# Reading a minibinder's interface with a metal-dependent transcriptional regulator

The starting design is a 69-residue helical minibinder, modelled with its first and third helices against a metal-dependent transcriptional regulator from Thermoplasmata.

Target (possibly one domain of the protein): MTTGRIEDYLEALNFIIKKKGYAKVKDIAAYFDISPSSVTEMFQKLEKQGFVNYEKYGGATLTKKGEKIAVNTRKKHDTIYQFLRIFDVPNEVANEDACRIEHVVHKKTMLRLTQFVSFINKYDKKPRWLEHFQQYYTTGSLPECERIEKNK

Starting binder: SEERRRRVRRLVRLRARFFMRGAARGLVSGEDARRFADWLRRQLAANRAVLTERDRDNIRTLIELFAAQ

Backbone model:
């Protein structure tokens, strides 16, 4: 499994640990809908890499290194999710796609996406150009008020 | 029925991930998490016959996780 799977595990671990103080194998297995043996193997891998403290009967907690990755992954997810929401992608679809995209996006791209989302969020209402895009994907046409009379 | 089982499992997984991530952003309230736990209870009841015992146990684990507020 790639770096993306490790990030997914650490983010889920962070959520569960904040609620319960620790994460048991069964919690993660239920969350990802995978076998407990697969989760145990991943916990052992994460422990070897310094991301978790794993006790077979006590469950898992995050190291500082593991928590930092979980927090950074959540931040990447939030940025991509909000970006997709700007274009009216439905909530559940935007969340699913953000989960898939967050692991493969270069740091420089994430910076610009973050800046763009922040920029849009500073408006009290949707910018006019974004409203025109929404009309376009809804109707297949640009608004009549945007037709340039000089081009007639 | 196996198609229905797979569909239920997929929907449960996708929604659990959605609520986990939404809660971390403050977009999902404790009331929303309790509503999700209630939805899980309804899925368990409605699909009991097509779900395996492992499927049912996983849903119960998720109910416990999201019902605690």

On helix 1, binder A16 and M20 rest on target Y31, with M20 also reaching F15. Binder R9, R17, R21 and R25 form salt bridges to acidic target residues. On helix 3, binder N58, T61 and L62 gather around target A30, while L65 meets target I16 and F66 meets target F15.

All structures and effects on binding here are computed predictions, not measurements. Each round mutates the binder and compares the variant with the reference, the best design so far.

## Round 1: A16M

What happens when methionine replaces this helix 1 alanine?

Result: The mutation is expected to hurt. A16 sits against target Y31, but M16 finds no lasting partner. The binder shifts, picking up contacts around its A23, A24 and R25 while losing others, including its R9 salt bridge to target D33. The site may lack room for methionine.

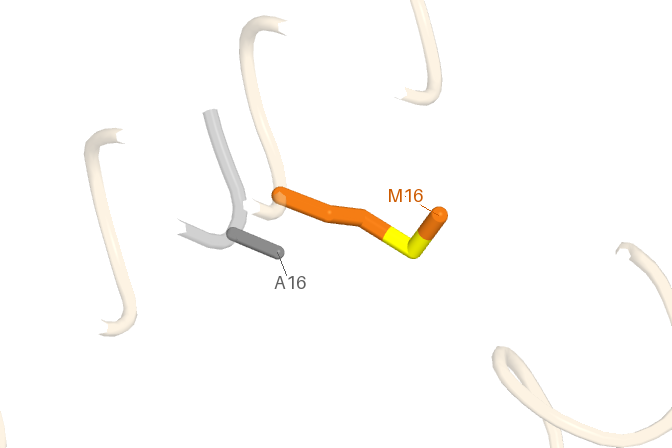
A16M, with the old binder laid onto the new pose; close-ups show old side chains gray, new ones orange and target residues blue, though none is close enough here. The close-ups each come from a single predicted structure, whose polar contacts are dashed; the text goes by what most predictions agree on, which may be fewer bonds.

## Round 2: L65Q

Can glutamine stand in for this helix 3 leucine?

Result: A large predicted loss. L65 lies against target I16, and with glutamine the binder cannot be placed reliably. A polar amide probably makes a poor partner for that hydrocarbon side chain.

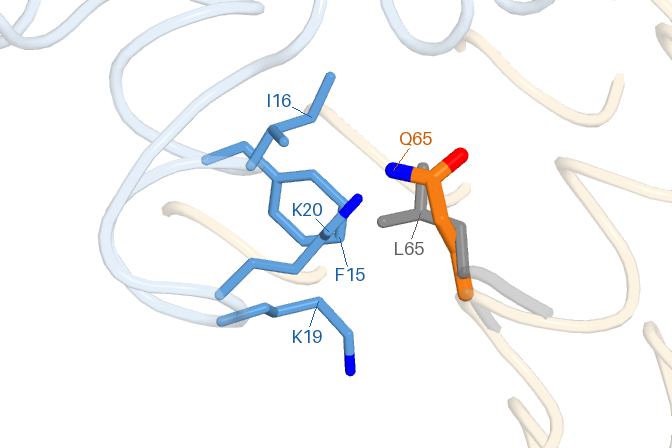
L65Q laid onto the earlier pose, with target F15, I16, K19 and K20.

## Round 3: R13M

How does helix 1 fare with an uncharged methionine here?

Result: This is expected to hurt. R13 only grazes target Y31, F32 and D33, yet the variant's placement becomes uncertain. Positive charge near D33 may matter more than such light contact suggests.

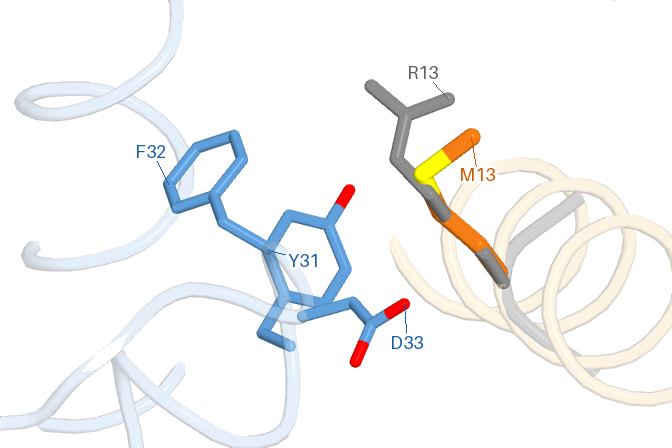
R13M beside target Y31, F32 and D33.

## Round 4: A16L

Does branched leucine suit position 16?

Result: The prediction is a loss. Alanine's contact with target Y31 gives way to an uncertain binding arrangement. Methionine and leucine both add bulk, which suggests that a small side chain lets the helix approach the ring.

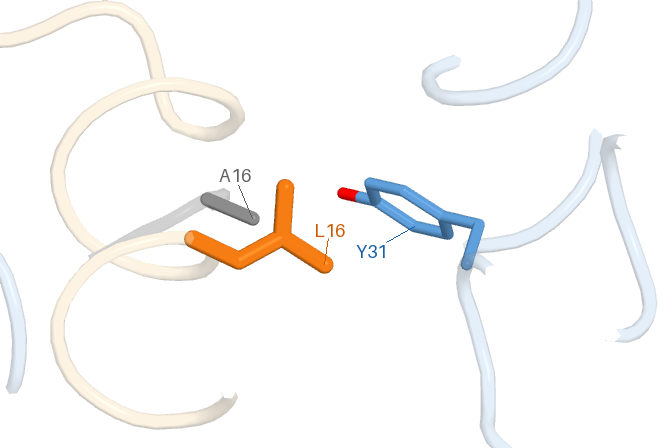
A16L beside target Y31.

## Round 5: L65H

What about a histidine ring at position 65?

Result: It is expected to hurt badly. As with glutamine, no dependable placement emerges. Both replacements bring polar atoms to where leucine meets target I16, so this site appears to prefer a nonpolar partner.

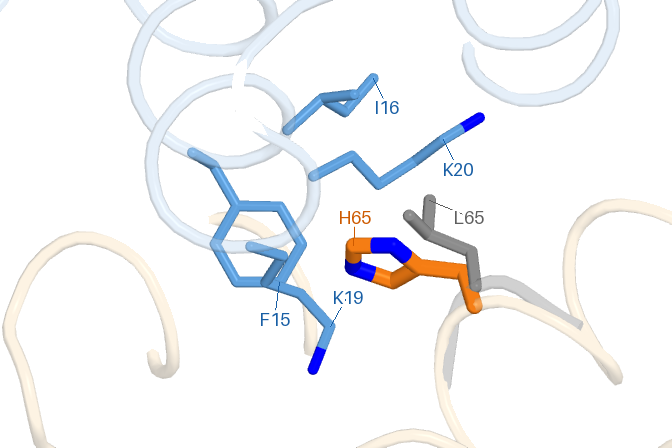
L65H laid onto the earlier pose, with target F15, I16, K19 and K20.

## Round 6: R13I

How does isoleucine compare with arginine at position 13?

Result: A predicted loss. Arginine's light contact with target Y31, F32 and D33 is gone, and the complex is again poorly defined. Two differently shaped hydrophobic replacements point toward the missing charge as a possible cause.

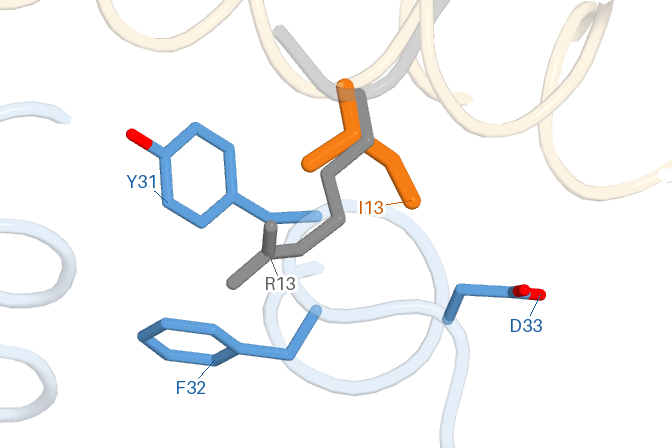
R13I beside target Y31, F32 and D33.

## Round 7: R21H

What follows from trading this helix 1 arginine for histidine?

Result: A predicted gain, and R21H enters the reference. R21 forms salt bridges with target D8, E11 and E102. H21 gives these up, but hydrogen-bonds to target E11 and H77 and nestles against H77, N95 and C99. Binder A23 also reaches target F15. A compact polar ring may fit here better than a long charged chain.

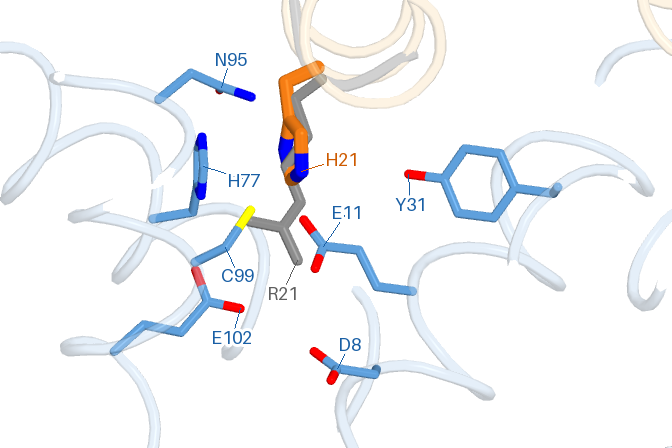
R21H among target D8, E11, Y31, H77, N95, C99 and E102.

## Round 8: R9N

Can asparagine take this arginine's place early in helix 1?

Result: The predicted loss is large. R9 forms a salt bridge with target D33, which the short, neutral N9 hardly reaches. Binder N58 gains a hydrogen bond to D33 and binder M20 touches target A12, but these apparently cannot replace the charge pair.

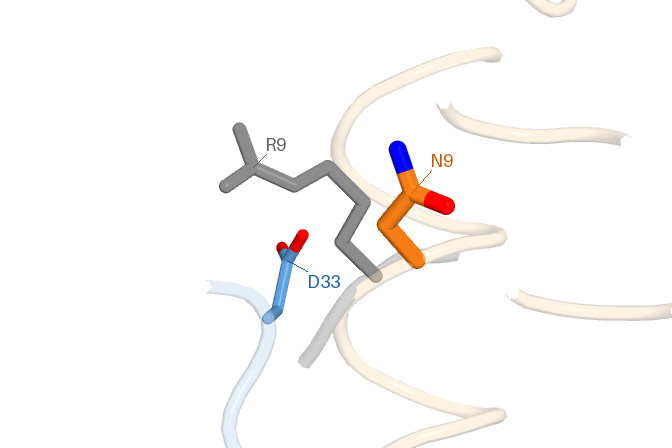
R9N beside target D33.

## Round 9: H21V

What does a small, branched valine do at position 21?

Result: It is expected to hurt considerably. V21 still touches target H77 but cannot make histidine's hydrogen bonds to E11 and H77, a likely cost. Contacts also rearrange: binder R17 gains a salt bridge to target D8, while binder F18 leaves target N91.

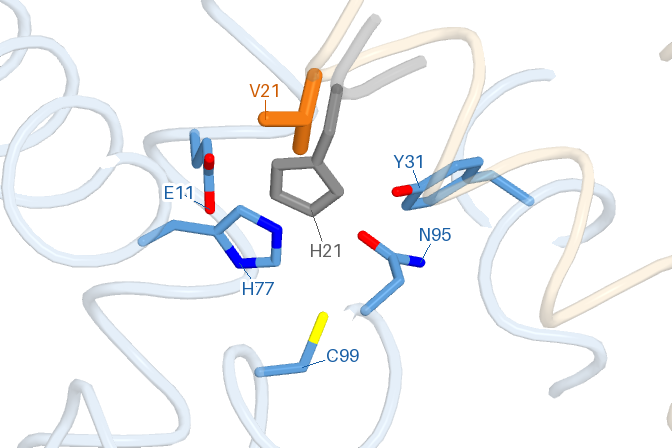
H21V among target E11, Y31, H77, N95 and C99.

## Round 10: R54H

Does the same arginine-to-histidine exchange carry over to helix 3?

Result: Here it is a predicted loss. R54 brushes target S35 and P36, and H54 brushes only P36. Such faint contacts do not explain the outcome.

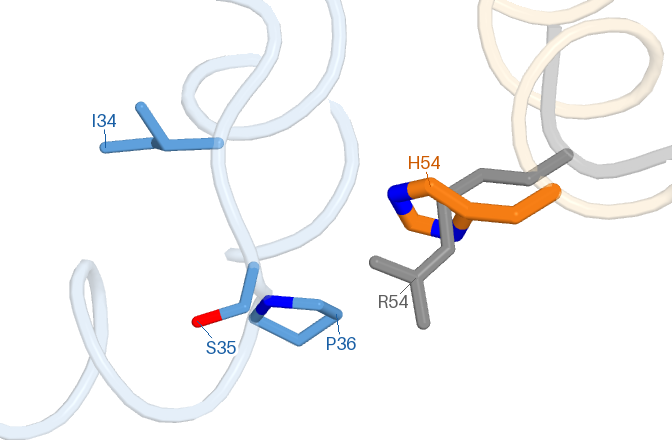
R54H near target I34, S35 and P36.

## Round 11: H21L

How does leucine, closer to histidine in size, do at position 21?

Result: The mutation is expected to hurt. L21 only skims target E11, H77, N95 and C99, without the hydrogen bonds, and binder F66 loses target F15. Together with valine, this suggests that nonpolar bulk is not enough here.

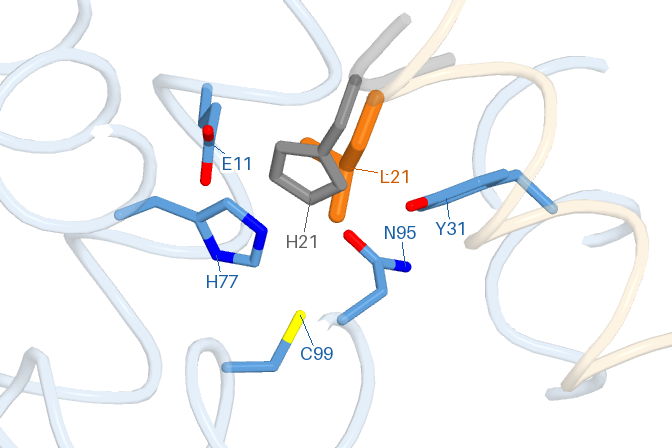
H21L among target E11, Y31, H77, N95 and C99.

## Round 12: R17L

What if leucine replaces the arginine one helical turn before H21?

Result: A large loss is predicted. L17 keeps arginine's contact with target C99 and adds a backbone hydrogen bond to target N95, while binder L65 reaches target K20. These contacts do not account for the loss, though removing positive charge near target E96 may contribute.

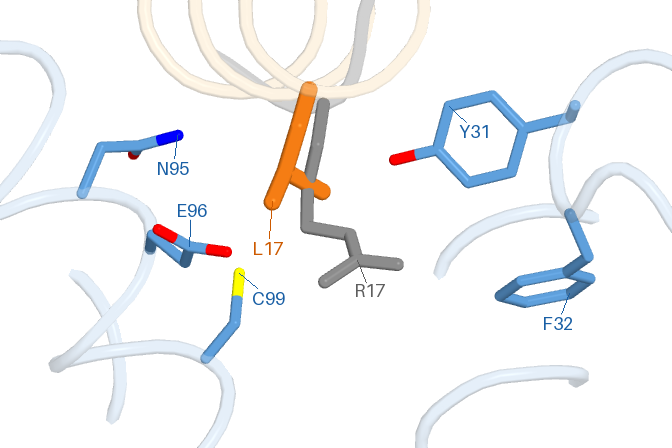
R17L among target Y31, F32, N95, E96 and C99.

## Round 13: R25S

What happens when this arginine, late in helix 1, shrinks to serine?

Result: It is expected to help, and the reference now carries R21H and R25S. R25 leans on target D78 and Y81 and forms a salt bridge with D78. S25 simply hydrogen-bonds to D78, while binder L65 gains target F15. The shorter side chain may let the binder settle more comfortably.

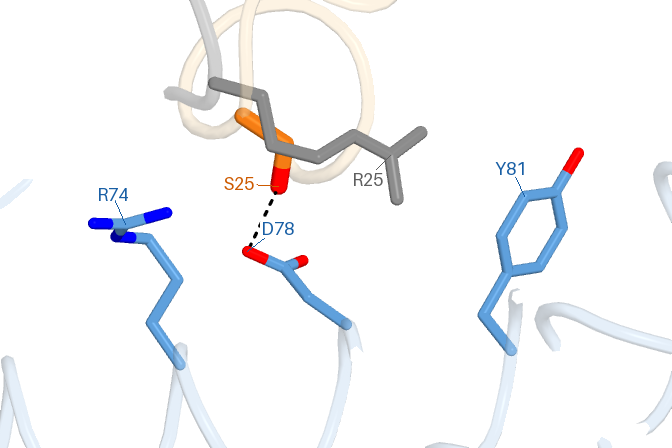
R25S near target R74, D78 and Y81.

## Round 14: E64D

Does shortening this helix 3 acid matter?

Result: The prediction is essentially unchanged, so the reference keeps E64. Glutamate only grazes target K26, and aspartate has no consistent partner. This marginal contact seems to contribute little.

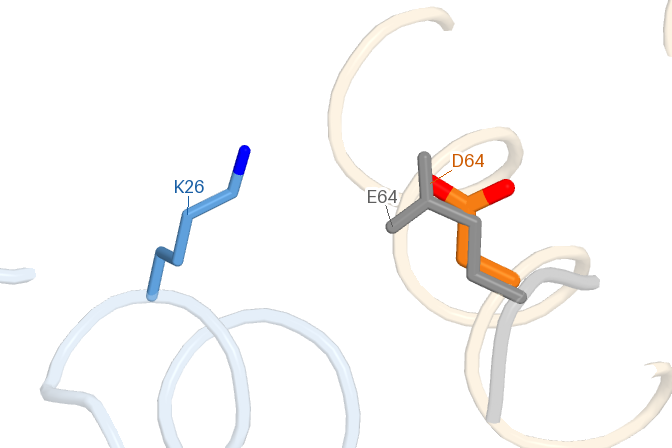
E64D near target K26.

## Round 15: L14R

What does an added positive charge do at this helix 1 position?

Result: The expected effect is about neutral, and L14 stays. Both side chains lie against target E96, and R14 adds a salt bridge to target E92. An exposed charge pair may gain little over contact with water.

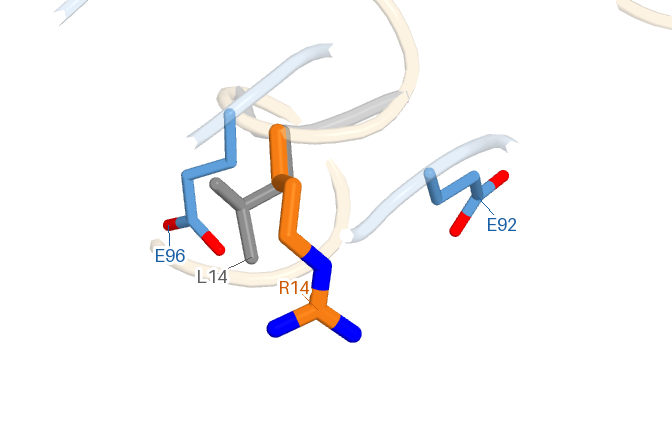
L14R beside target E92 and E96.

## Round 16: T61D

How does helix 3 respond to aspartate in place of threonine?

Result: This is expected to hurt greatly. T61 rests on target A30, whereas the variant has no trustworthy placement. A carboxylate is probably unwelcome against that methyl group, especially with target D27 nearby.

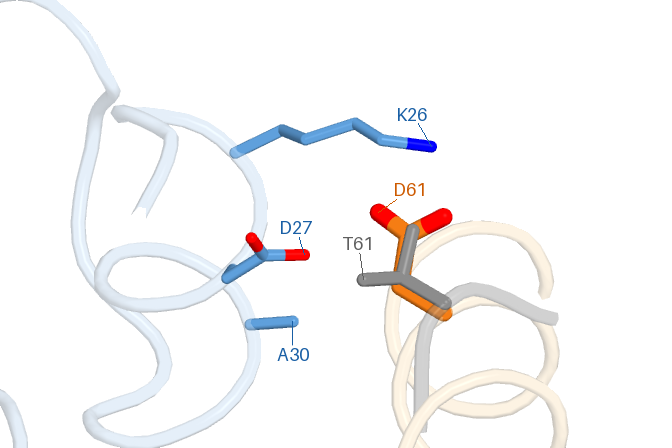
T61D near target K26, D27 and A30.

## Round 17: H21R

With S25 in place, what does restoring arginine at position 21 do?

Result: A large predicted loss. In place of histidine's hydrogen bond to target E11, arginine regains its salt bridges to D8, E11 and E102. However, binder L14, F18 and L65 lose target E96, N91 and F15, respectively. Accommodating the long side chain may cost packing elsewhere.

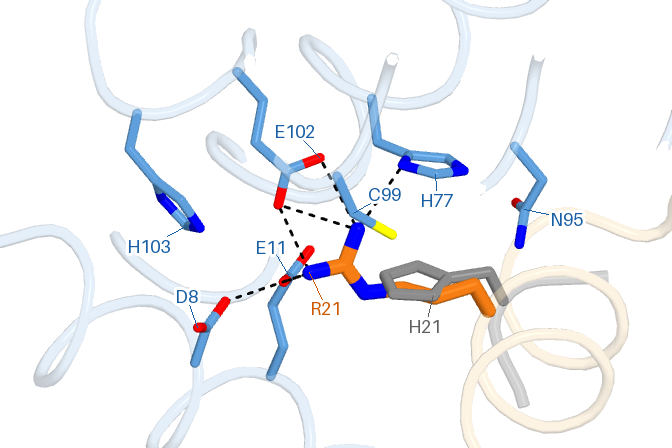
H21R among target D8, E11, H77, N95, C99, E102 and H103.

## Round 18: L27R

What does arginine do in the loop after helix 1?

Result: A large predicted gain, and L27R joins the reference. Like leucine, R27 lies against target Y81, but it also forms a salt bridge with target D78. Binder L14 gains target E92, while binder R17 leaves target C99. Arginine plausibly serves both neighbours, offering its hydrocarbon stem to the ring and its charge to the acid.

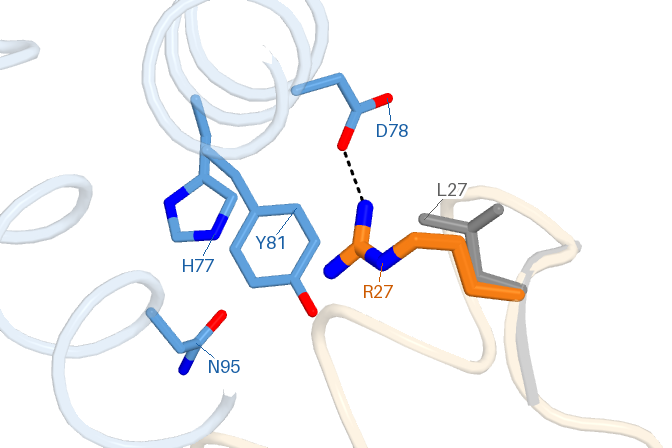
L27R near target H77, D78, Y81 and N95.

## What the predictions favor

The best design carries R21H, R25S and L27R. It has a confidently modelled interface and a large predicted gain over the start.

Final binder: SEERRRRVRRLVRLRARFFMHGAASGRVSGEDARRFADWLRRQLAANRAVLTERDRDNIRTLIELFAAQ

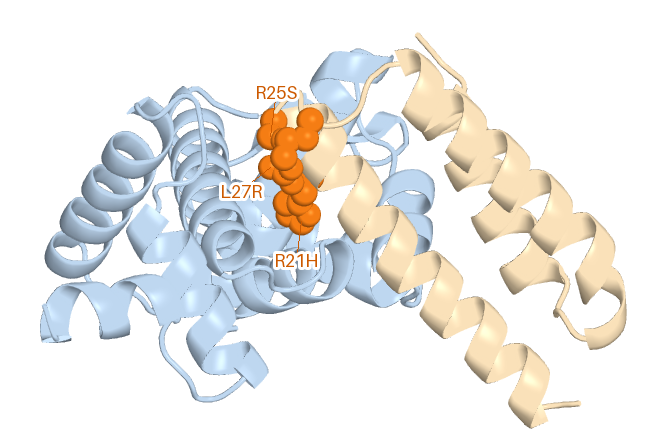
The final complex, with the target pale blue, the binder pale orange and side chains that differ from the start as orange spheres.

Against target F15, I16, A30 and Y31, the predictions favor close, largely nonpolar packing. Keep binder A16 small, L65 hydrophobic and position 61 free of negative charge. Binder M20, L62 and F66 complete this patch, though they are untested.

The target's acids favor well-placed arginines: binder R9 and R13 at D33, R17 at E96, and R27 at D78 and Y81. Binder R54 is also preferred to histidine, for unclear reasons. Positions 14 and 64 tolerate the changes tried.

More salt bridges are not automatically favored. The site around target E11 and H77 prefers a hydrogen-bonding histidine at binder position 21, and position 25 prefers serine. Avoid arginine at both, and avoid valine or leucine at 21.